# Substitutions in a minibinder against Melvirus gamma-glutamyl cyclotransferase

The target is gamma-glutamyl cyclotransferase from Melvirus, possibly just one domain of it.

Target sequence: MDLSQQLVNKTVAVYGTLRKGCGNHHILQGLDFQRDVIQGFKMYDLGGFPYVVHTGDHNDSISVELYEVPDYDTARRLDSLEGYHHTQGFTGFYNRIKVRTALNKEVYLYVFPNHEGEDEIESGDWVYHTDQRGWL

Starting binder sequence: MKYLTREEFNKLTLKEKKIVIKYWKLGMGSDDPEEQLRYLEEFVKMLAEIGVEIPEEVFEEAKRILFSEDGDYGEALSRITFYILEERAKRQ

Here is the predicted structure of the unmutated complex.
Amino acid sequence: MDLSQQLVNKTVAVYGTLRKGCGNHHILQGLDFQRDVIQGFKMYDLGGFPYVVHTGDHNDSISVELYEVPDYDTARRLDSLEGYHHTQGFTGFYNRIKVRTALNKEVYLYVFPNHEGEDEIESGDWVYHTDQRGWL
Amino acid sequence: MKYLTREEFNKLTLKEKKIVIKYWKLGMGSDDPEEQLRYLEEFVKMLAEIGVEIPEEVFEEAKRILFSEDGDYGEALSRITFYILEERAKRQ
């Protein structure tokens, strides 16, 4: 079974380099998006890329952009970027889970299973964080 | 050749994991093979900065994978990463 097919015509929440104005956004080029927030996650700085980890604490939140995935090619490129490989399930980078946003949208989210010792991005907002550091 | 698996990734040190993830995302985010080659070159340099030396023949193999008809960047980067694990296993 090709797991990337699961994303087709579904919504993905992106919080890092896929966001508008960031280095990988071209994968989503031309697609409309909605801003939203996902609670229960903390964001960490991996050195040019963020990751998020589930905490379950409603006070922990991340800022996201929501995109409807229009086709298999887009779905496959998203999974490939995040290292979520369909033949192996998870190549050791991100996992993909389904969650509900603050605006009550059901979305897919790429997450790390555990905190790996990186510095927290306390704002939960990668674009704000990189503007302060000049990463954009 | 195959992609790096989660089990193989988890055998890396924290410093190695950070470099592998960074260069995976940079290269997989590119549609330009010449840009991808530059990222592979940078990947090897960053590994060297943390004391992980990649022989020229291993890099050239990764380069051949990148430019092969059936290969891609993810397989090329994985090949270099497999070398690290293979050499570590020989010392065990």

All structures and binding outcomes here come from computed models of the complex, not from measurements.

## 1. R6M and K25L

Binder R6, in helix 1, rests against target F90 and shares a backbone hydrogen bond with T91. Binder K25, in helix 2, contacts target F49 and L81, hydrogen-bonds to Y94 and forms a salt bridge with E82.

Introducing R6M and K25L is predicted to disfavor binding, so the start remains the running best. The candidate cannot be placed reliably on the target. Leucine cannot make lysine's polar bonds, which may matter, but either substitution could be responsible.

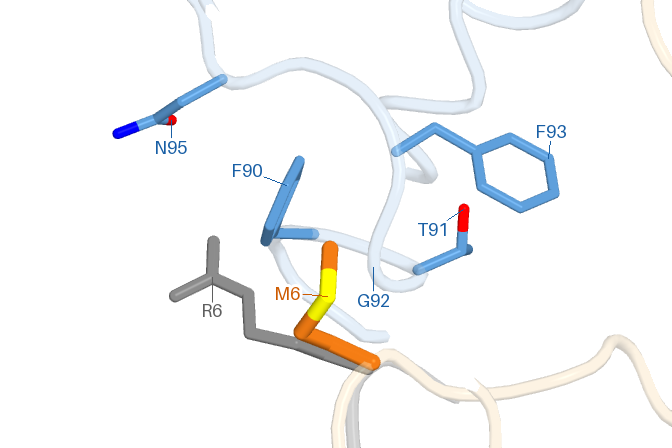
R6M on the earlier pose, with the old side chain gray, the new one orange, and target residues including F90 and T91 blue. Dashes in these pictures mark polar contacts in a single prediction; the description keeps to bonds found in a majority of the models.

## 2. R6Q and K25A

This candidate replaces the same binder residues, R6 beside target F90 and K25 beside target E82.

With R6Q and K25A, predicted binding gets far worse, and the pair is dropped. The docking is again uncertain. Alanine plausibly gives up both lysine's charge and the packing of its long stem.

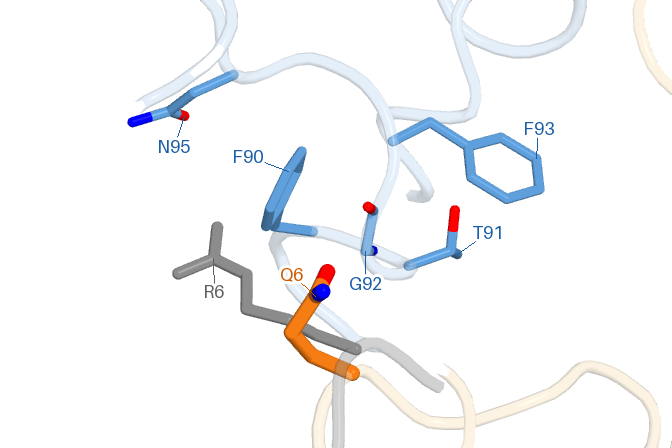
R6Q on the earlier pose, near target F90, T91 and F93.

## 3. L4I and N10D

Binder L4, in the opening loop, only grazes target T91. N10, in helix 1, has no lasting contact.

With L4I and N10D, the binder is expected to bind more tightly, and this becomes the running best. I4 lies against target F93 and shares a backbone hydrogen bond with G92, while binder R6 gains a salt bridge to target E116. Branched isoleucine may favor an extended backbone suited to this pairing. D10 sits near the like-charged E116, and its own contribution is unclear.

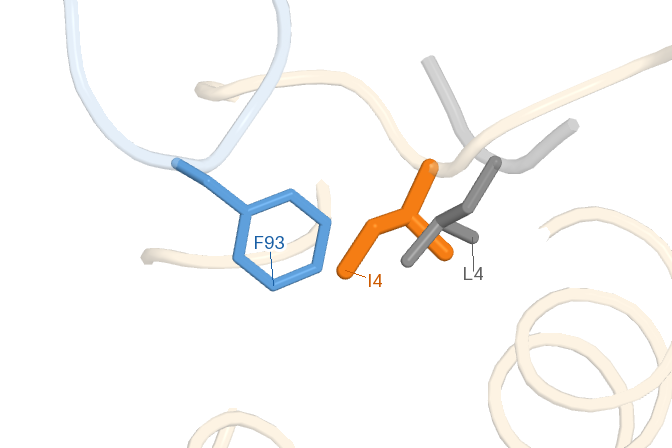
L4I beside target F93.

## 4. F9I and K25F

Binder F9, in helix 1, leans on target F93, while K25 bonds with target E82 and Y94.

Together, F9I and K25F disfavor binding in the model and are discarded. I9 still meets F93, and F25 contacts F49, L81 and Y94, but lysine's polar bonds vanish. Binder I4 also leaves F93, and R6 rearranges. Nonpolar packing alone may be insufficient at position 25, though F9I could share the blame.

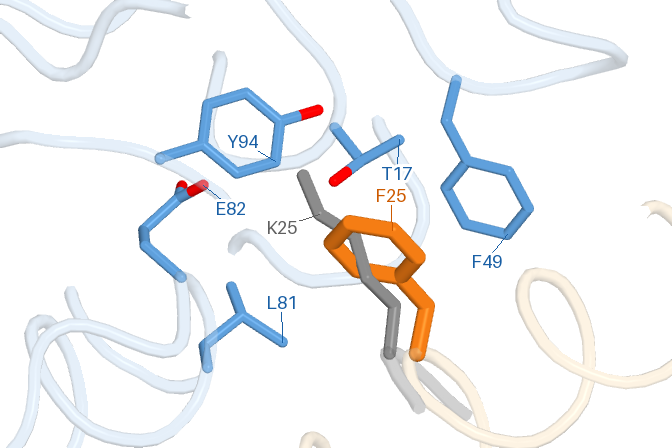
K25F among target F49, L81, E82 and Y94.

## 5. R6Y, L14K and G29Q

Binder R6 now touches target F90, G92 and P113 and pairs with E116. In helix 2, L14 brushes target E116 and E118, and G29 hydrogen-bonds through its backbone to H26.

When it comes to R6Y, L14K and G29Q, predicted binding gets worse, so none is kept. Y6 preserves the packing and bonds to target T91 and N114, but cannot form the salt bridge. K14 and Q29 make only glancing contacts. Losing the salt bridge and the H26 bond may explain the decline.

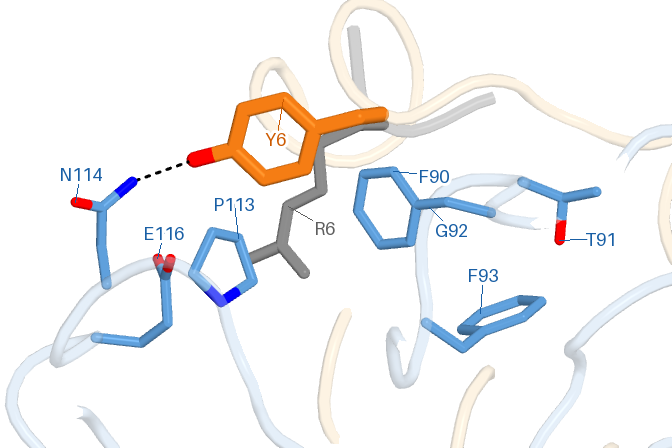
R6Y near target F90, P113, N114 and E116.

## 6. F9N and D10N

Binder F9 contacts target F93, and D10 lies near the similarly negative target E116.

With F9N and D10N, the binder is expected to bind less tightly, and the running best stands. N9 hydrogen-bonds to the G92 backbone, but neither it nor I4 rests on F93, and R6 loses G92. N10 has no stable partner. The lost nonpolar packing probably outweighs any relief from charge repulsion.

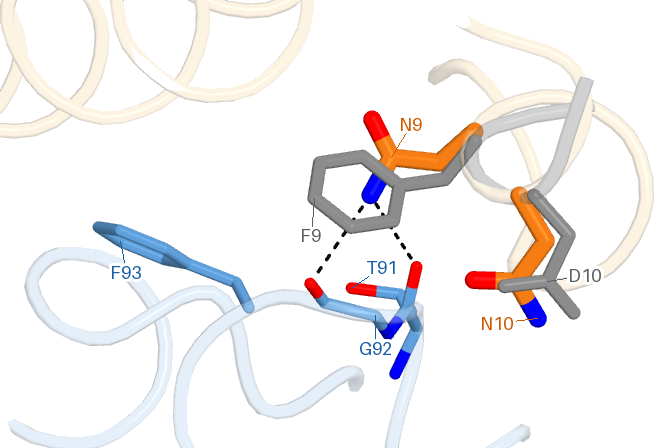
F9N and D10N near target T91, G92 and F93, with the old binder laid onto the new pose.

## 7. K2R, I21L and G29D

Binder K2, in the opening loop, has no regular contact. I21, in helix 2, sits against target L46, F93 and F112, and G29 bonds to H26.

The combination of K2R, I21L and G29D is predicted to favor binding and becomes the running best. R2 stays free, while L21 reaches target F49, F93, Y94 and F112. D29 hydrogen-bonds to N24 and H26 and takes over the R77 salt bridge from binder D31. Leucine may fit the aromatic patch better, and aspartate suits its polar neighbors, but their effects cannot be separated.

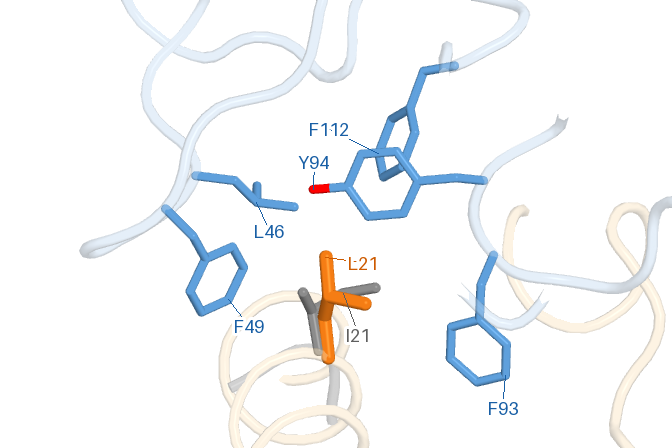
I21L among target L46, F49, F93, Y94 and F112.

## 8. L14V and K18L

In binder helix 2, L14 touches target E118 and K18 lies along target L46.

For L14V and K18L, computed binding gets far worse, and both are set aside. No dependable binding arrangement emerges. A shorter residue 14 might miss E118, and removing a positive charge near this acidic region may also hurt.

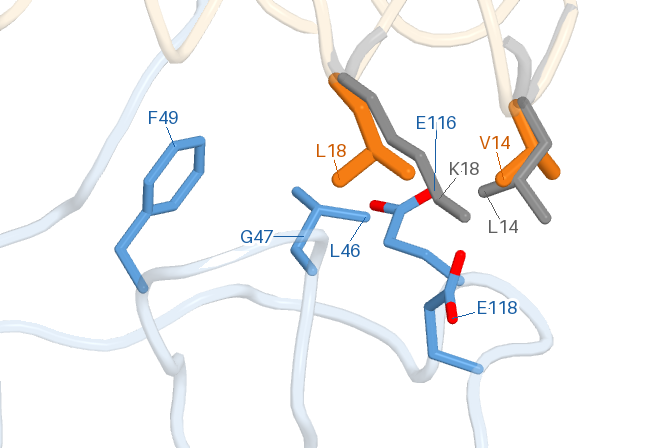
K18L and L14V on the earlier pose, near target L46, E116 and E118.

## 9. K18R

Here binder K18, which contacts target L46, changes alone.

With K18R, the binder is expected to bind about as tightly, so lysine stays. R18 keeps the contact and adds a hydrogen bond to the L46 backbone, while binder D29 loses its bond to target N24. Either long, positive side chain seems acceptable.

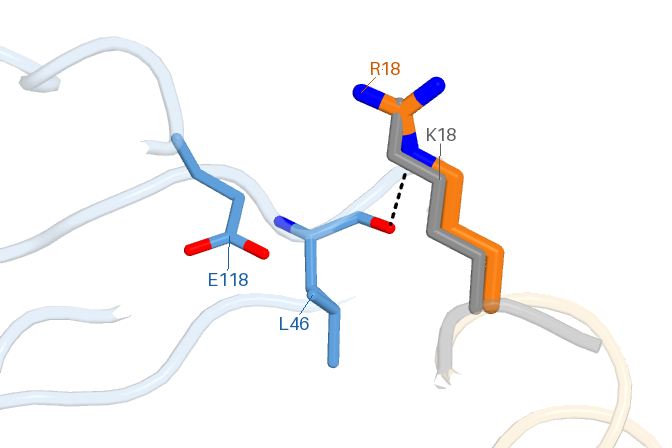
K18R near target L46 and E118.

## 10. R6E and V20F

Binder R6 spans target F90, G92, F112 and P113, hydrogen-bonds to the T91 and F93 backbones, and pairs with E116. V20, in helix 2, touches target F93.

R6E with V20F strongly disfavors predicted binding and is not retained. The model finds no convincing placement. Glutamate could repel E116, and phenylalanine could crowd F93.

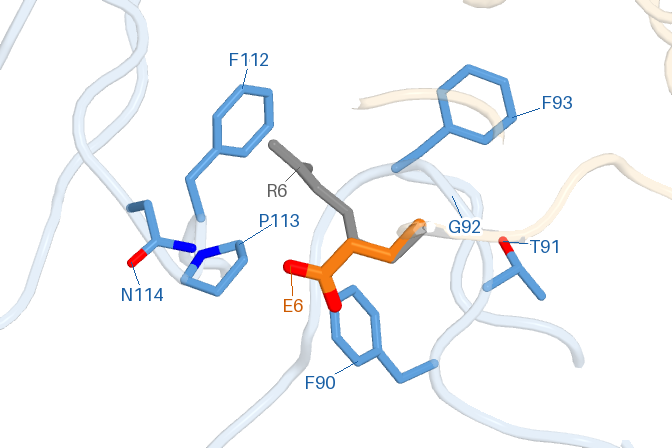
R6E on the earlier pose, near target F90, F93, F112 and P113.

## 11. F9Y and M28F

Binder F9 contacts target G92 and F93, and M28, in helix 2, rests on target S80.

As for F9Y and M28F, modelled binding gets far worse, leaving the running best unchanged. Y9 touches F93 and F28 touches S80 and L81, but the binder shifts. I4 loses G92 and F93, and R6 loses F90. Added bulk at either position may displace these anchors.

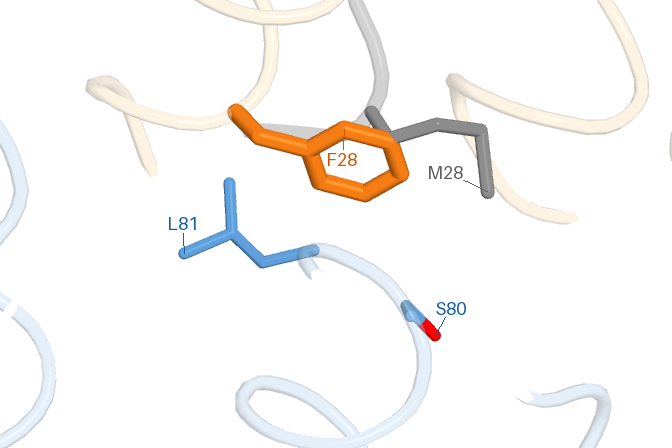
M28F beside target S80 and L81.

## 12. R6N

Binder R6, reaching from target F90 to E116, is the only residue replaced.

With R6N, the binder is expected to bind far less tightly, and arginine stays. No trustworthy pose is found. This single substitution shows that position 6 matters in its own right, probably because arginine combines length for packing with a positive tip.

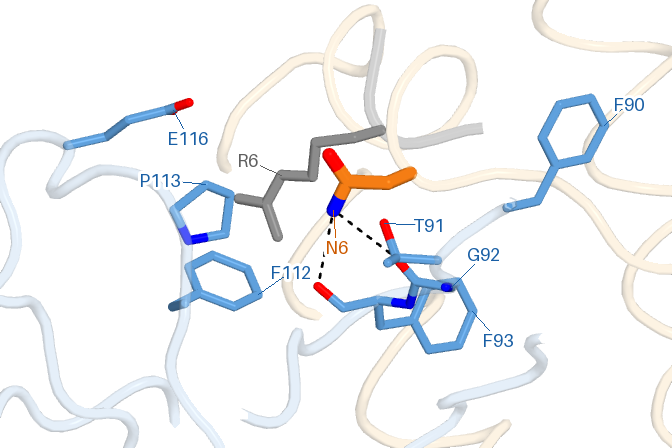
R6N near target F90, F93, P113 and E116.

## 13. K15E

Binder K15, in helix 2, makes no persistent target contact.

K15E is predicted to favor binding and joins the running best. E15 has no persistent partner either, so the contacts do not explain the gain.

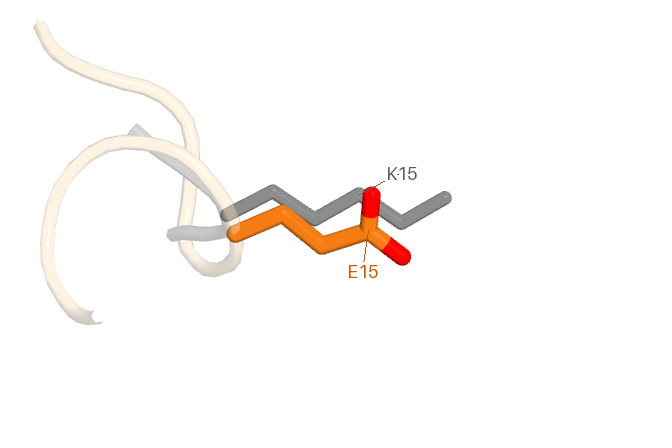
K15E, with no target residue close enough to be drawn.

## 14. I4L and R6Q

Binder I4 bonds to the target G92 backbone and touches F93. R6 also bonds to this loop and pairs with target E116.

With I4L and R6Q, predicted binding gets far worse, and neither is carried forward. L4 keeps F93 but loses the backbone bond. Q6 retains only F90 and P113, and binder K18 loses a salt bridge to target E118. Weaker anchoring at both positions is a likely cause.

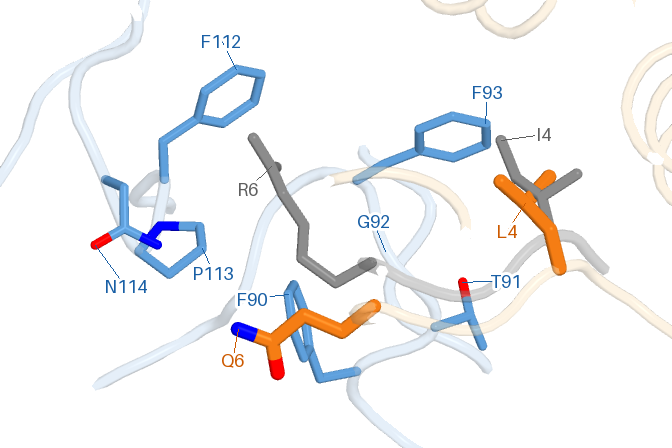
R6Q and I4L near target F90, G92, F93 and P113.

## 15. F9Q and D29E

Binder F9 nestles against target G92, F93 and F112, while D29 hydrogen-bonds to target H26.

With F9Q and D29E, the binder is expected to bind much less tightly, so both are dropped. Its position becomes uncertain. Polar glutamine probably suits the aromatic patch poorly, and glutamate may be too long for aspartate's site.

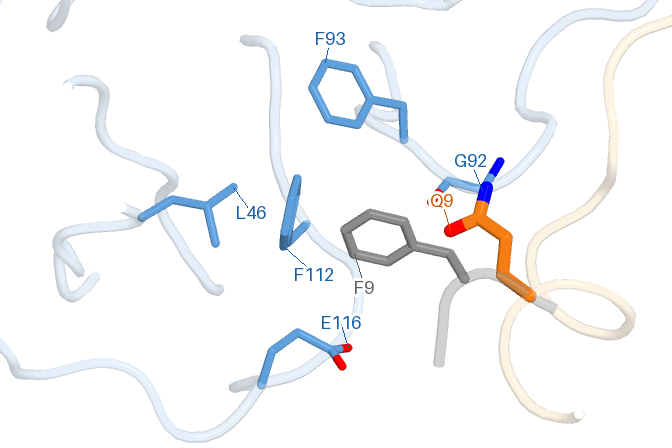
F9Q near target G92, F93 and F112.

## 16. I4V and K17N

Binder I4 holds target G92 and F93. K17, in helix 2, lies against target E116 and forms a salt bridge with it.

I4V with K17N heavily disfavors binding in the model and is discarded. The complex has no reliable arrangement. Valine offers F93 less surface, and asparagine cannot form the salt bridge, so either could contribute.

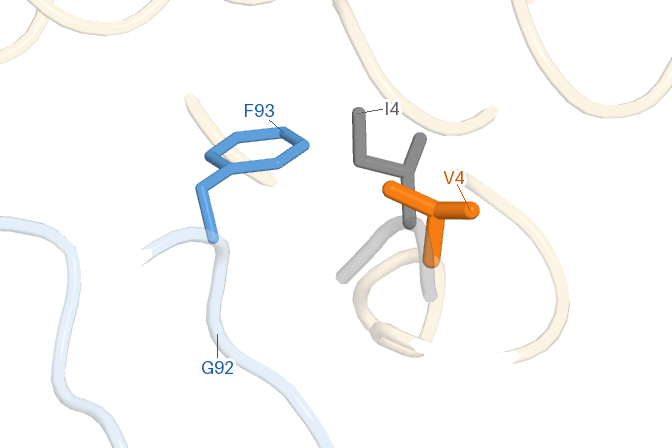
I4V beside target G92 and F93.

## 17. I4H, L14D and K25I

Binder I4 contacts target G92 and F93, L14 touches E118, and K25 reaches past F49, L81 and Y94 to E82.

When it comes to I4H, L14D and K25I, predicted binding gets far worse, and the running best holds. Docking is unresolved. Histidine makes a nonpolar contact more polar, aspartate may repel E118, and isoleucine cannot pair with E82.

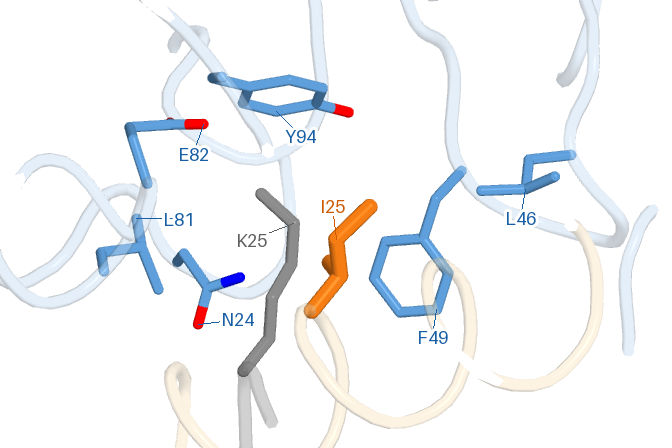
K25I among target F49, L81, E82 and Y94.

## 18. I4L and W24F

Binder I4 sits at target G92 and F93. W24, in helix 2, contacts target G83 and F93 and hydrogen-bonds to the S80 and L81 backbones.

With I4L and W24F, the binder is expected to bind far less tightly, and neither is kept. L4 preserves its contacts, and F24 keeps the packing but lacks tryptophan's hydrogen-bonding NH. Binder R6 also loses its E116 salt bridge, and F9 leaves F93. The missing NH is a plausible cause, although I4L may contribute.

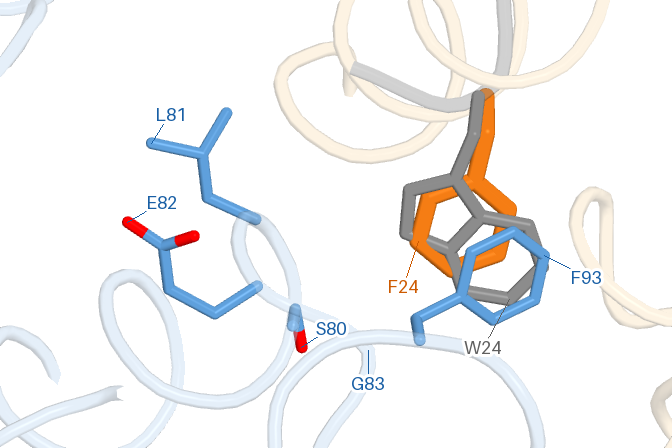
W24F near target S80, L81, G83 and F93.

## What this target wants from a binder

The best design overall is candidate 13, carrying K2R, L4I, N10D, K15E, I21L and G29D. It has a confidently modelled interface and is predicted to bind far better than the start.

Final binder sequence: MRYITREEFDKLTLEEKKIVLKYWKLGMDSDDPEEQLRYLEEFVKMLAEIGVEIPEEVFEEAKRILFSEDGDYGEALSRITFYILEERAKRQ

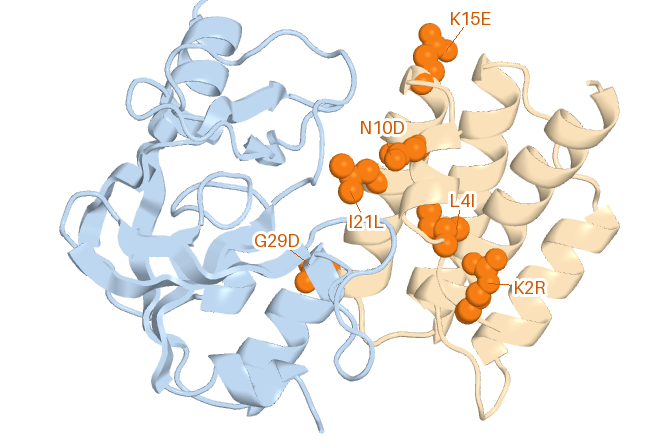
The final complex, with the target pale blue, the binder pale orange and the side chains that differ from the start as orange spheres.

The predictions favor nonpolar side chains around target F93, supplied by binder I4, F9, V20, L21 and W24. I4 also pairs with the target G92 backbone, and W24 offers its NH to the backbone at S80 and L81.

Around this core, they favor long, positive side chains: binder R6 and K17 for target E116, K18 for E118, and K25 for E82. Arginine serves about equally well at 18. A short aspartate at 29 appears to suit target H26, and glutamate at 15 helps without an evident contact.

The clearest thing to avoid is losing R6. Other cautions rest on combined substitutions: making position 25 nonpolar, replacing I4 or F9, removing the positive charge at 17 or 18, losing the NH at 24, and adding bulk at 20 or 28 all accompany weaker predicted binding.